A tryptophan on one helix of the target, a DUF4254 domain-containing protein from Nocardia, was the landmark of the binding site, forming a hydrophobic patch with a second tryptophan and a tyrosine. All structures and binding effects described here were predicted computationally, and none is an experimental observation.

Target sequence: MPTERHTPILARSSQMTAAARQDVSLSGPDSRLPRIPDWHELCAAFRGVTGHNPADHLITRWAQALAHLHRTRRVIPERAAEVDRRRDDVVALIDNWVSTHIQPRCGTERMGPAVDALAAAYVDAELTLAAAEHASEPAVHEAWIHVSALAVGWADLITEVVDGQPPPPRPTGRATPKHP

Starting binder, a 66-residue minibinder: SEEAFFEFIAAFIDFLEIMADYLDSQGDPESREESRRLREFLEKLKSLYDSRDAKGMLKVIREFYA

The predicted pose of the binder on its target:
Amino acid sequence: MPTERHTPILARSSQMTAAARQDVSLSGPDSRLPRIPDWHELCAAFRGVTGHNPADHLITRWAQALAHLHRTRRVIPERAAEVDRRRDDVVALIDNWVSTHIQPRCGTERMGPAVDALAAAYVDAELTLAAAEHASEPAVHEAWIHVSALAVGWADLITEVVDGQPPPPRPTGRATPKHP
Amino acid sequence: SEEAFFEFIAAFIDFLEIMADYLDSQGDPESREESRRLREFLEKLKSLYDSRDAKGMLKVIREFYA
């Protein structure tokens, strides 16, 4: 007899995976492949607007969790080691989801780290704005510019992973030639 | 690429709107003036975005941050 026993934490992940596969079957006409949330949806999750509902996309829920972890790291620095282990786990879950449902064709599988970096930058921009004496401070604007650049990077990464295009050299943040 | 530039501007607009909403919530006159200035900039930028006018957007951005 097959052991359909749900495992510890992953039993819920297995159920969410089944829901995610069903969600993929309902993907729009522009995608013949499973849907990956765009940066609009990820950022809504960072704000806490989405990502709490069991029916939300797993990556969207994991993005919400990453933003929460980054806020915890900033508010309670003594928990940094615990937070970093949890972030590593979430990053691995994202990468595993992409590997399982998309089978990326490129030489890089950096989806999980990209979501984590975007969450970190978003939280940094939020907290920088909240801490600033004046919103016109250059650091505030620079932080949101950085979030914008990472959001475009996420869109490019989706294109590489879904369309199978070869990635450009990965200089960790090089390749923003068009914007000031 | 031009497509990447427009996607960057779309993201930037969304995040600056969040910033403007935050400034409005602060209640002091300086924050309200900064929000007003920012929203005036965003209105121009959105109009140029809708008309696909990349040169106009670069000009408006340079003027705003001058």

That tryptophan, target W144, and its companions W39 and Y122 faced helix 1 of the binder, while binder helices 2 and 3 reached the target around H134 and H141. Each trial mutated the best binder so far, called the template.

## Trial 1: position 14

The first mutation was D to E at position 14, in binder helix 1, where the aspartate lay against target W39. The modelled interface improved greatly, and the variant became the template. Glutamate kept the W39 contact and added a hydrogen bond to target H40 as the pose shifted. Its extra methylene probably brought the carboxylate within reach of the histidine.

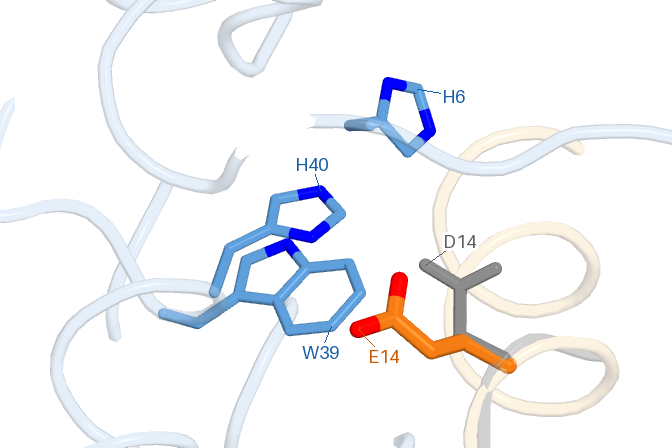
D (gray) to E (orange) at position 14, with target H6, W39 and H40 in blue and the old binder laid onto the new pose. These views use one predicted model apiece and draw its polar contacts as dashes; the discussion ignores those that don't recur across predictions.

## Trial 2: position 11

Binder A11, in helix 1, nestled against target W39 and S148. With A to V at position 11, the design came out far behind in the prediction. Valine kept both partners and reached target V152, while the binder moved and its F12 met target S148. Despite the added contacts, the branched side chain may have wedged the helix out of its preferred seat.

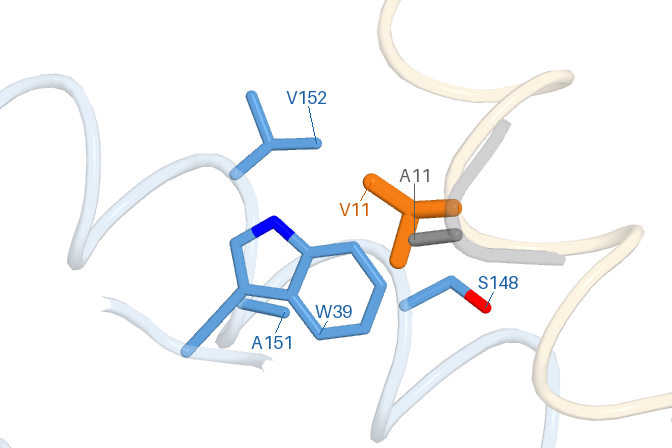
A to V at position 11, with target W39, S148, A151 and V152.

## Trial 3: position 19

The mutation M to Q at position 19 replaced a helix 1 side chain that touched target L129, V140, H141 and W144. It was predicted to destabilize the complex severely. The variant could not be placed reliably, so its contacts were unknown. A polar amide was probably a poor substitute for methionine among these largely nonpolar neighbours.

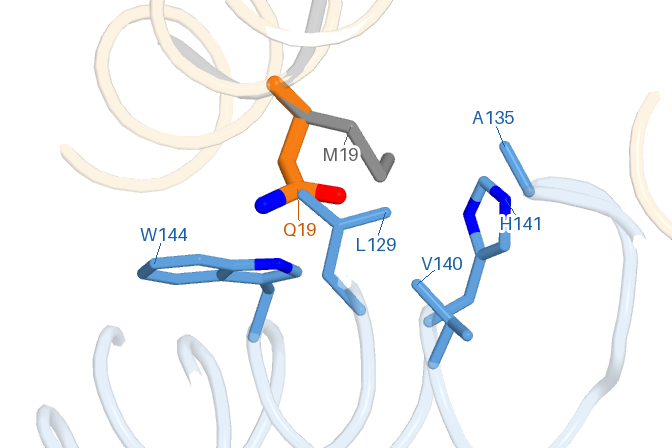
M to Q at position 19, laid onto the earlier pose, with target L129, V140, H141 and W144.

## Trial 4: position 5

Near the start of helix 1, binder F5 rested on target P177. After F to W at position 5, the modelled interface deteriorated sharply. Tryptophan found no lasting partner, and in the altered pose binder Y22 touched target R5. Aromatic rings often stack on proline, and the larger indole may not have fitted that arrangement.

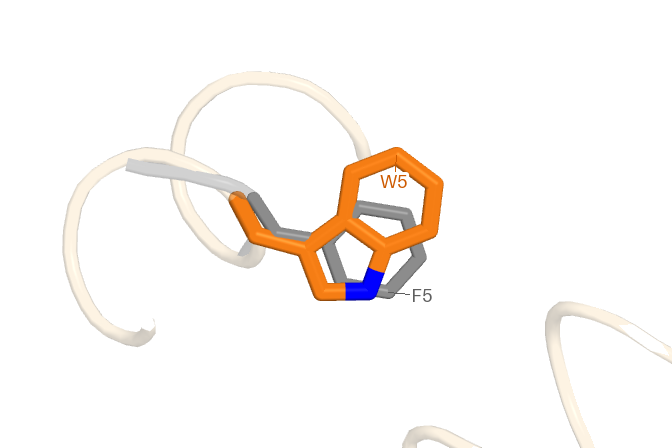
F to W at position 5, with the old binder laid onto the new pose and no target residue close enough to draw.

## Trial 5: position 14

This trial made E to Q at position 14, where glutamate touched target W39 and hydrogen-bonded to H40. The variant was predicted to bind worse, so E14 stayed. Glutamine preserved both interactions, and a shift brought binder F8 against target V152. Together with the aspartate result, this suggested that both reach and negative charge mattered here.

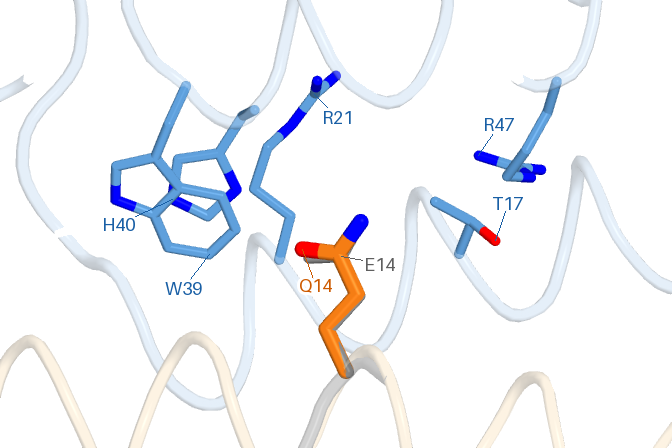
E to Q at position 14, with target R21, W39, H40 and R47 and the old binder laid onto the new pose.

## Trial 6: position 12

In helix 1, binder F12 leaned on target W144 and I145. Mutating F to S at position 12 put the design far behind the template in the prediction. No trustworthy pose emerged. The small, polar serine presumably left bare the hydrophobic surface that the phenyl ring had covered.

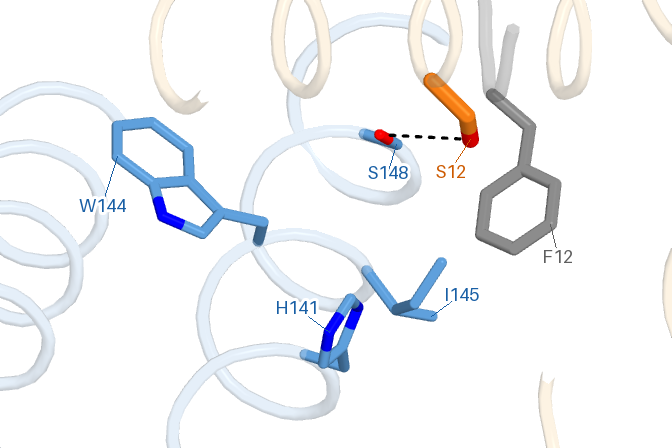
F to S at position 12, with target H141, W144, I145 and S148.

## Trial 7: position 5

The binder ring resting on target P177 received a hydroxyl through F to Y at position 5. The modelled interface deteriorated, though less than with tryptophan. The pose moved, and tyrosine likewise held no persistent target contact. Both enlarged rings lost the proline, suggesting that the plain phenyl ring fitted it better.

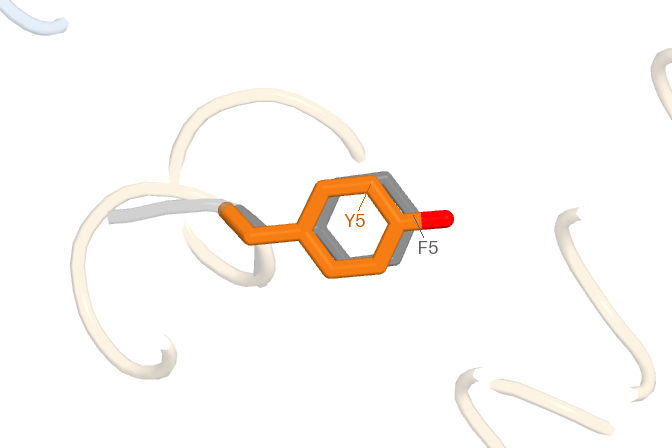
F to Y at position 5, with the old binder laid onto the new pose and no target residue within drawing range.

## Trial 8: position 15

Binder F15, midway along helix 1, sat among target W39, C43, Y122, W144, V147 and S148. With F to Q at position 15, the design was predicted to bind far worse, and its placement became uncertain. A flexible amide probably could neither fill this aromatic pocket nor repay the cost of shedding its water.

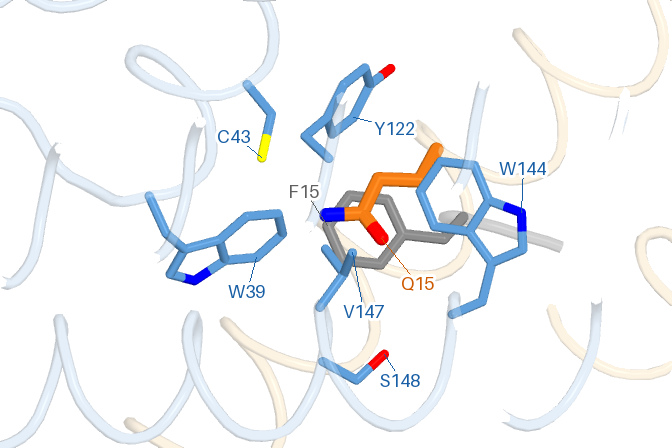
F to Q at position 15, with target W39, C43, Y122, W144, V147 and S148.

## Trial 9: position 34

In helix 2, E to D at position 34 shortened a side chain that lay against A135 in a target loop. The variant came out far behind in the prediction. Aspartate still touched A135 and even hydrogen-bonded to its backbone in a shifted pose, so the contacts did not explain the loss.

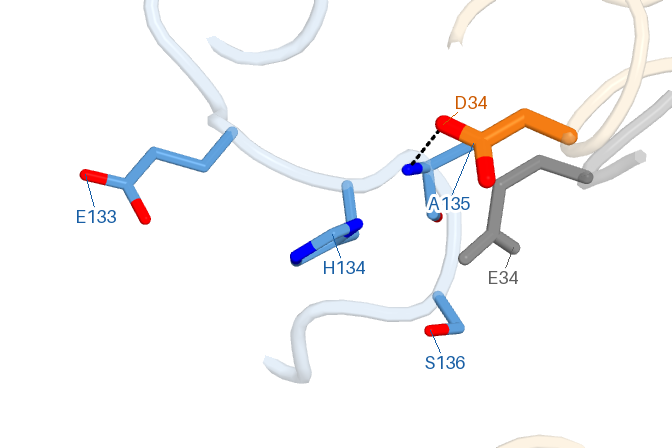
E to D at position 34, with target E133, H134, A135 and S136.

## Trial 10: positions 11 and 12

This trial combined A to V at position 11 with F to A at position 12. The original alanine touched target W39 and S148, and the phenylalanine target W144 and I145. The pair was predicted to destabilize the complex greatly, and gave no dependable pose. Valine had already fared badly alone. Removing the ring plausibly added to the damage, although its share was not isolated.

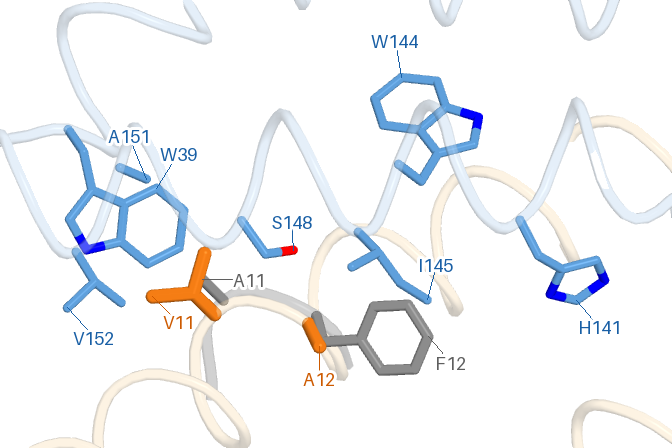
A to V at position 11 and F to A at position 12, with target W39, W144, I145 and S148.

## Trial 11: position 46

Binder K46, in helix 2, had no consistent contact with the target. After K to N at position 46, the design was predicted to bind worse. The pose shifted, but asparagine also lacked a partner, leaving no explanation in the contacts. Its lower helix propensity may have unsettled the binder itself.

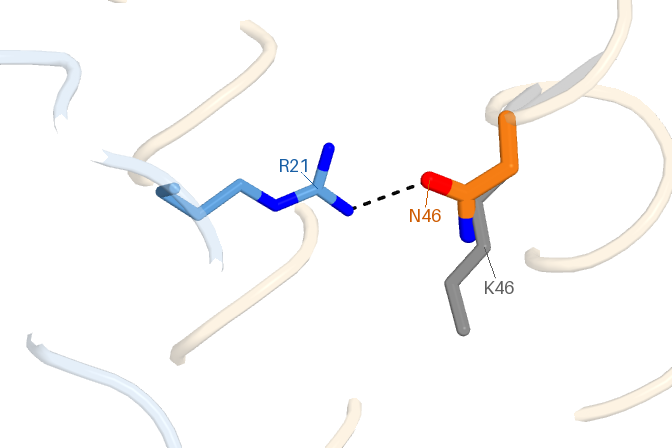
K to N at position 46, with target R21 and the old binder laid onto the new pose.

## Trial 12: positions 8 and 57

Here F to V at position 8 accompanied M to L at position 57. Binder F8, in helix 1, touched target I145, S148, A149 and P177, whereas M57, in helix 3, had no regular target partner. The modelled interface improved, and both mutations entered the template.

Valine lay against target S148 and V152, and leucine stayed out of steady contact. In the new pose, binder F64 and Y65 reached target S136. Meanwhile binder M19 left target V140, binder L23 left target A135, and binder Y65 lost its hydrogen bond to target H141. A smaller residue at position 8 may have let the binder resettle, or leucine may have adjusted its internal packing. Neither mutation was tested alone.

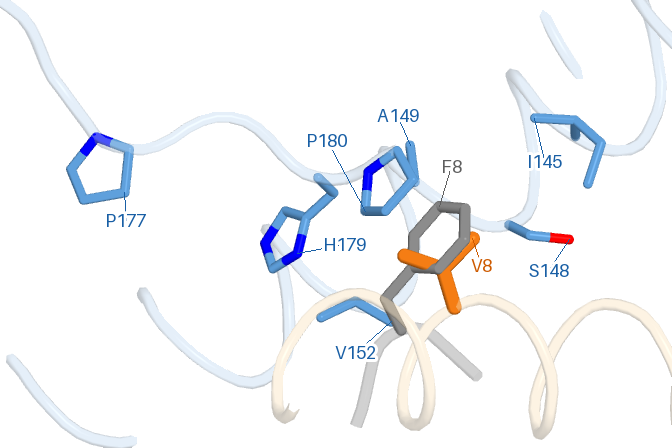
F to V at position 8, with target I145, S148, A149, V152 and P177.

## Trial 13: position 4

The mutation A to I at position 4 enlarged a helix 1 residue with no stable target contact. The prediction was essentially unchanged, and the template kept alanine. Although the pose shifted, isoleucine found no partner either, so its added hydrophobic surface apparently went unused.

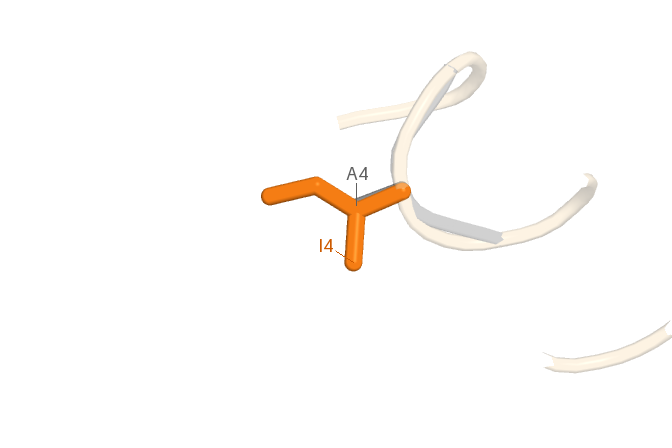
A to I at position 4, with the old binder laid onto the new pose and no target residue near enough to show.

## Trial 14: position 7

Binder E7, in helix 1, touched target V152 and lay near the like-charged target D156. With E to R at position 7, the design came out ahead in the prediction and became the template. In an adjusted pose, arginine retained V152 and formed a salt bridge with D156. The likely gain was the conversion of a repulsion into an attraction, with the aliphatic stem still covering the valine.

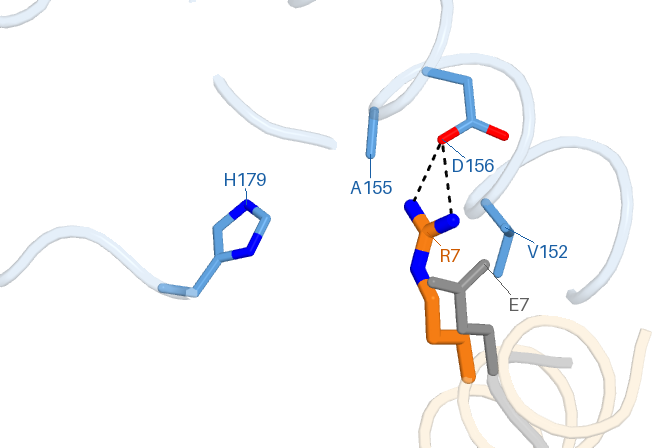
E to R at position 7, with target V152, A155, D156 and H179.

## Trial 15: position 12

This trial made M the replacement for an aromatic residue, through F to M at position 12. The ring now touched target H141, W144 and I145, and a backbone hydrogen bond linked the residue to target S148. The modelled interface deteriorated markedly. Methionine kept I145 and the hydrogen bond but lost H141 and W144. Taken with the serine result, this implied a need for the broad ring, beyond hydrophobicity alone.

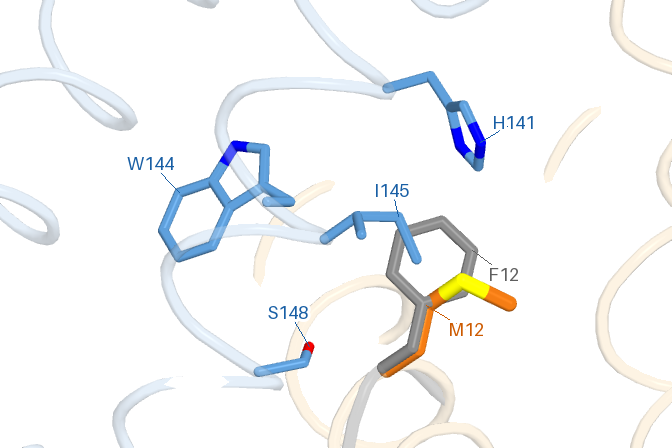
F to M at position 12, with target H141, W144, I145 and S148.

## Trial 16: position 34

In this template, binder E34 lay against target H134 and hydrogen-bonded to it and to the backbone of A135. The mutation E to Y at position 34 was predicted to destabilize the complex strongly. Tyrosine touched target A135 and S136 without those bonds. As the pose moved, binder F12 lost target H141, and binder F64 and Y65 lost target S136. The bulky ring may have displaced helix 3 from the loop. Since aspartate also fared badly, glutamate's particular length and shape probably mattered.

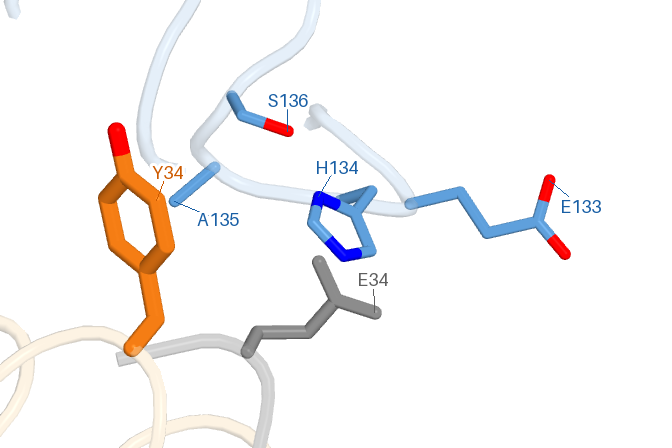
E to Y at position 34, with target E133, H134, A135 and S136.

## Trial 17: position 26

At the end of helix 1, binder Q26 only grazed target H6. With Q to R at position 26, the design came out about level in the prediction, and the template was retained. Arginine hydrogen-bonded to the backbone of target A130. Such a peripheral bond may only have offset the cost of immobilizing a long, well-hydrated side chain.

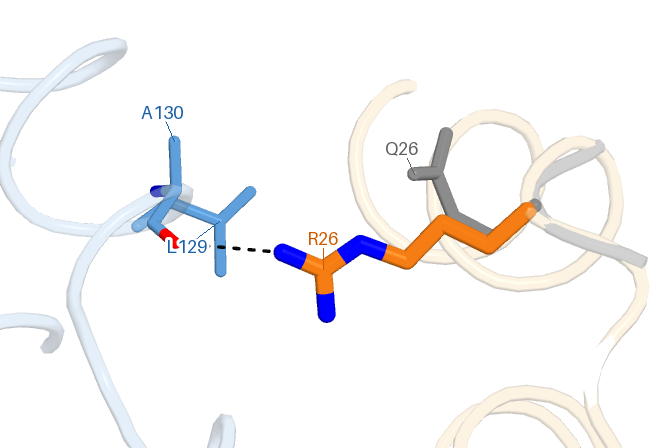
Q to R at position 26, with target L129 and A130 and the old binder laid onto the new pose.

## The final design and the target's preferences

The best design was the template from trial 14, predicted to bind far better than the start. It carried E to R at position 7, F to V at position 8, D to E at position 14 and M to L at position 57.

Final sequence: SEEAFFRVIAAFIEFLEIMADYLDSQGDPESREESRRLREFLEKLKSLYDSRDAKGLLKVIREFYA

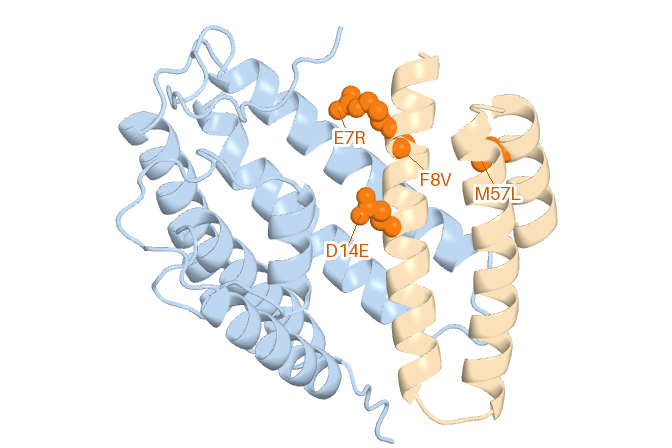
The final complex, with the target pale blue, the binder pale orange and the side chains that differ from the start as orange spheres.

The predictions favored a hydrophobic face on binder helix 1: F15 in the pocket lined by target W39, Y122 and W144, F12 across target H141, W144 and I145, M19 beside target L129 and V140, and a small A11 against target W39 and S148. Binder I18, Y22, I61, F64 and Y65 extended the interface but were never varied. Binder V8 and L57 were favored as a pair.

Around this core, the predictions favored charged side chains of suitable reach: glutamate at position 14 for target H40, glutamate at position 34 for the target loop at H134 and A135, and arginine at position 7 for target D156. They disfavored polar replacements in the core, loss of the ring at position 12, valine at position 11, larger rings at position 5, shortening either glutamate, glutamine at position 14, tyrosine at position 34 and asparagine at position 46.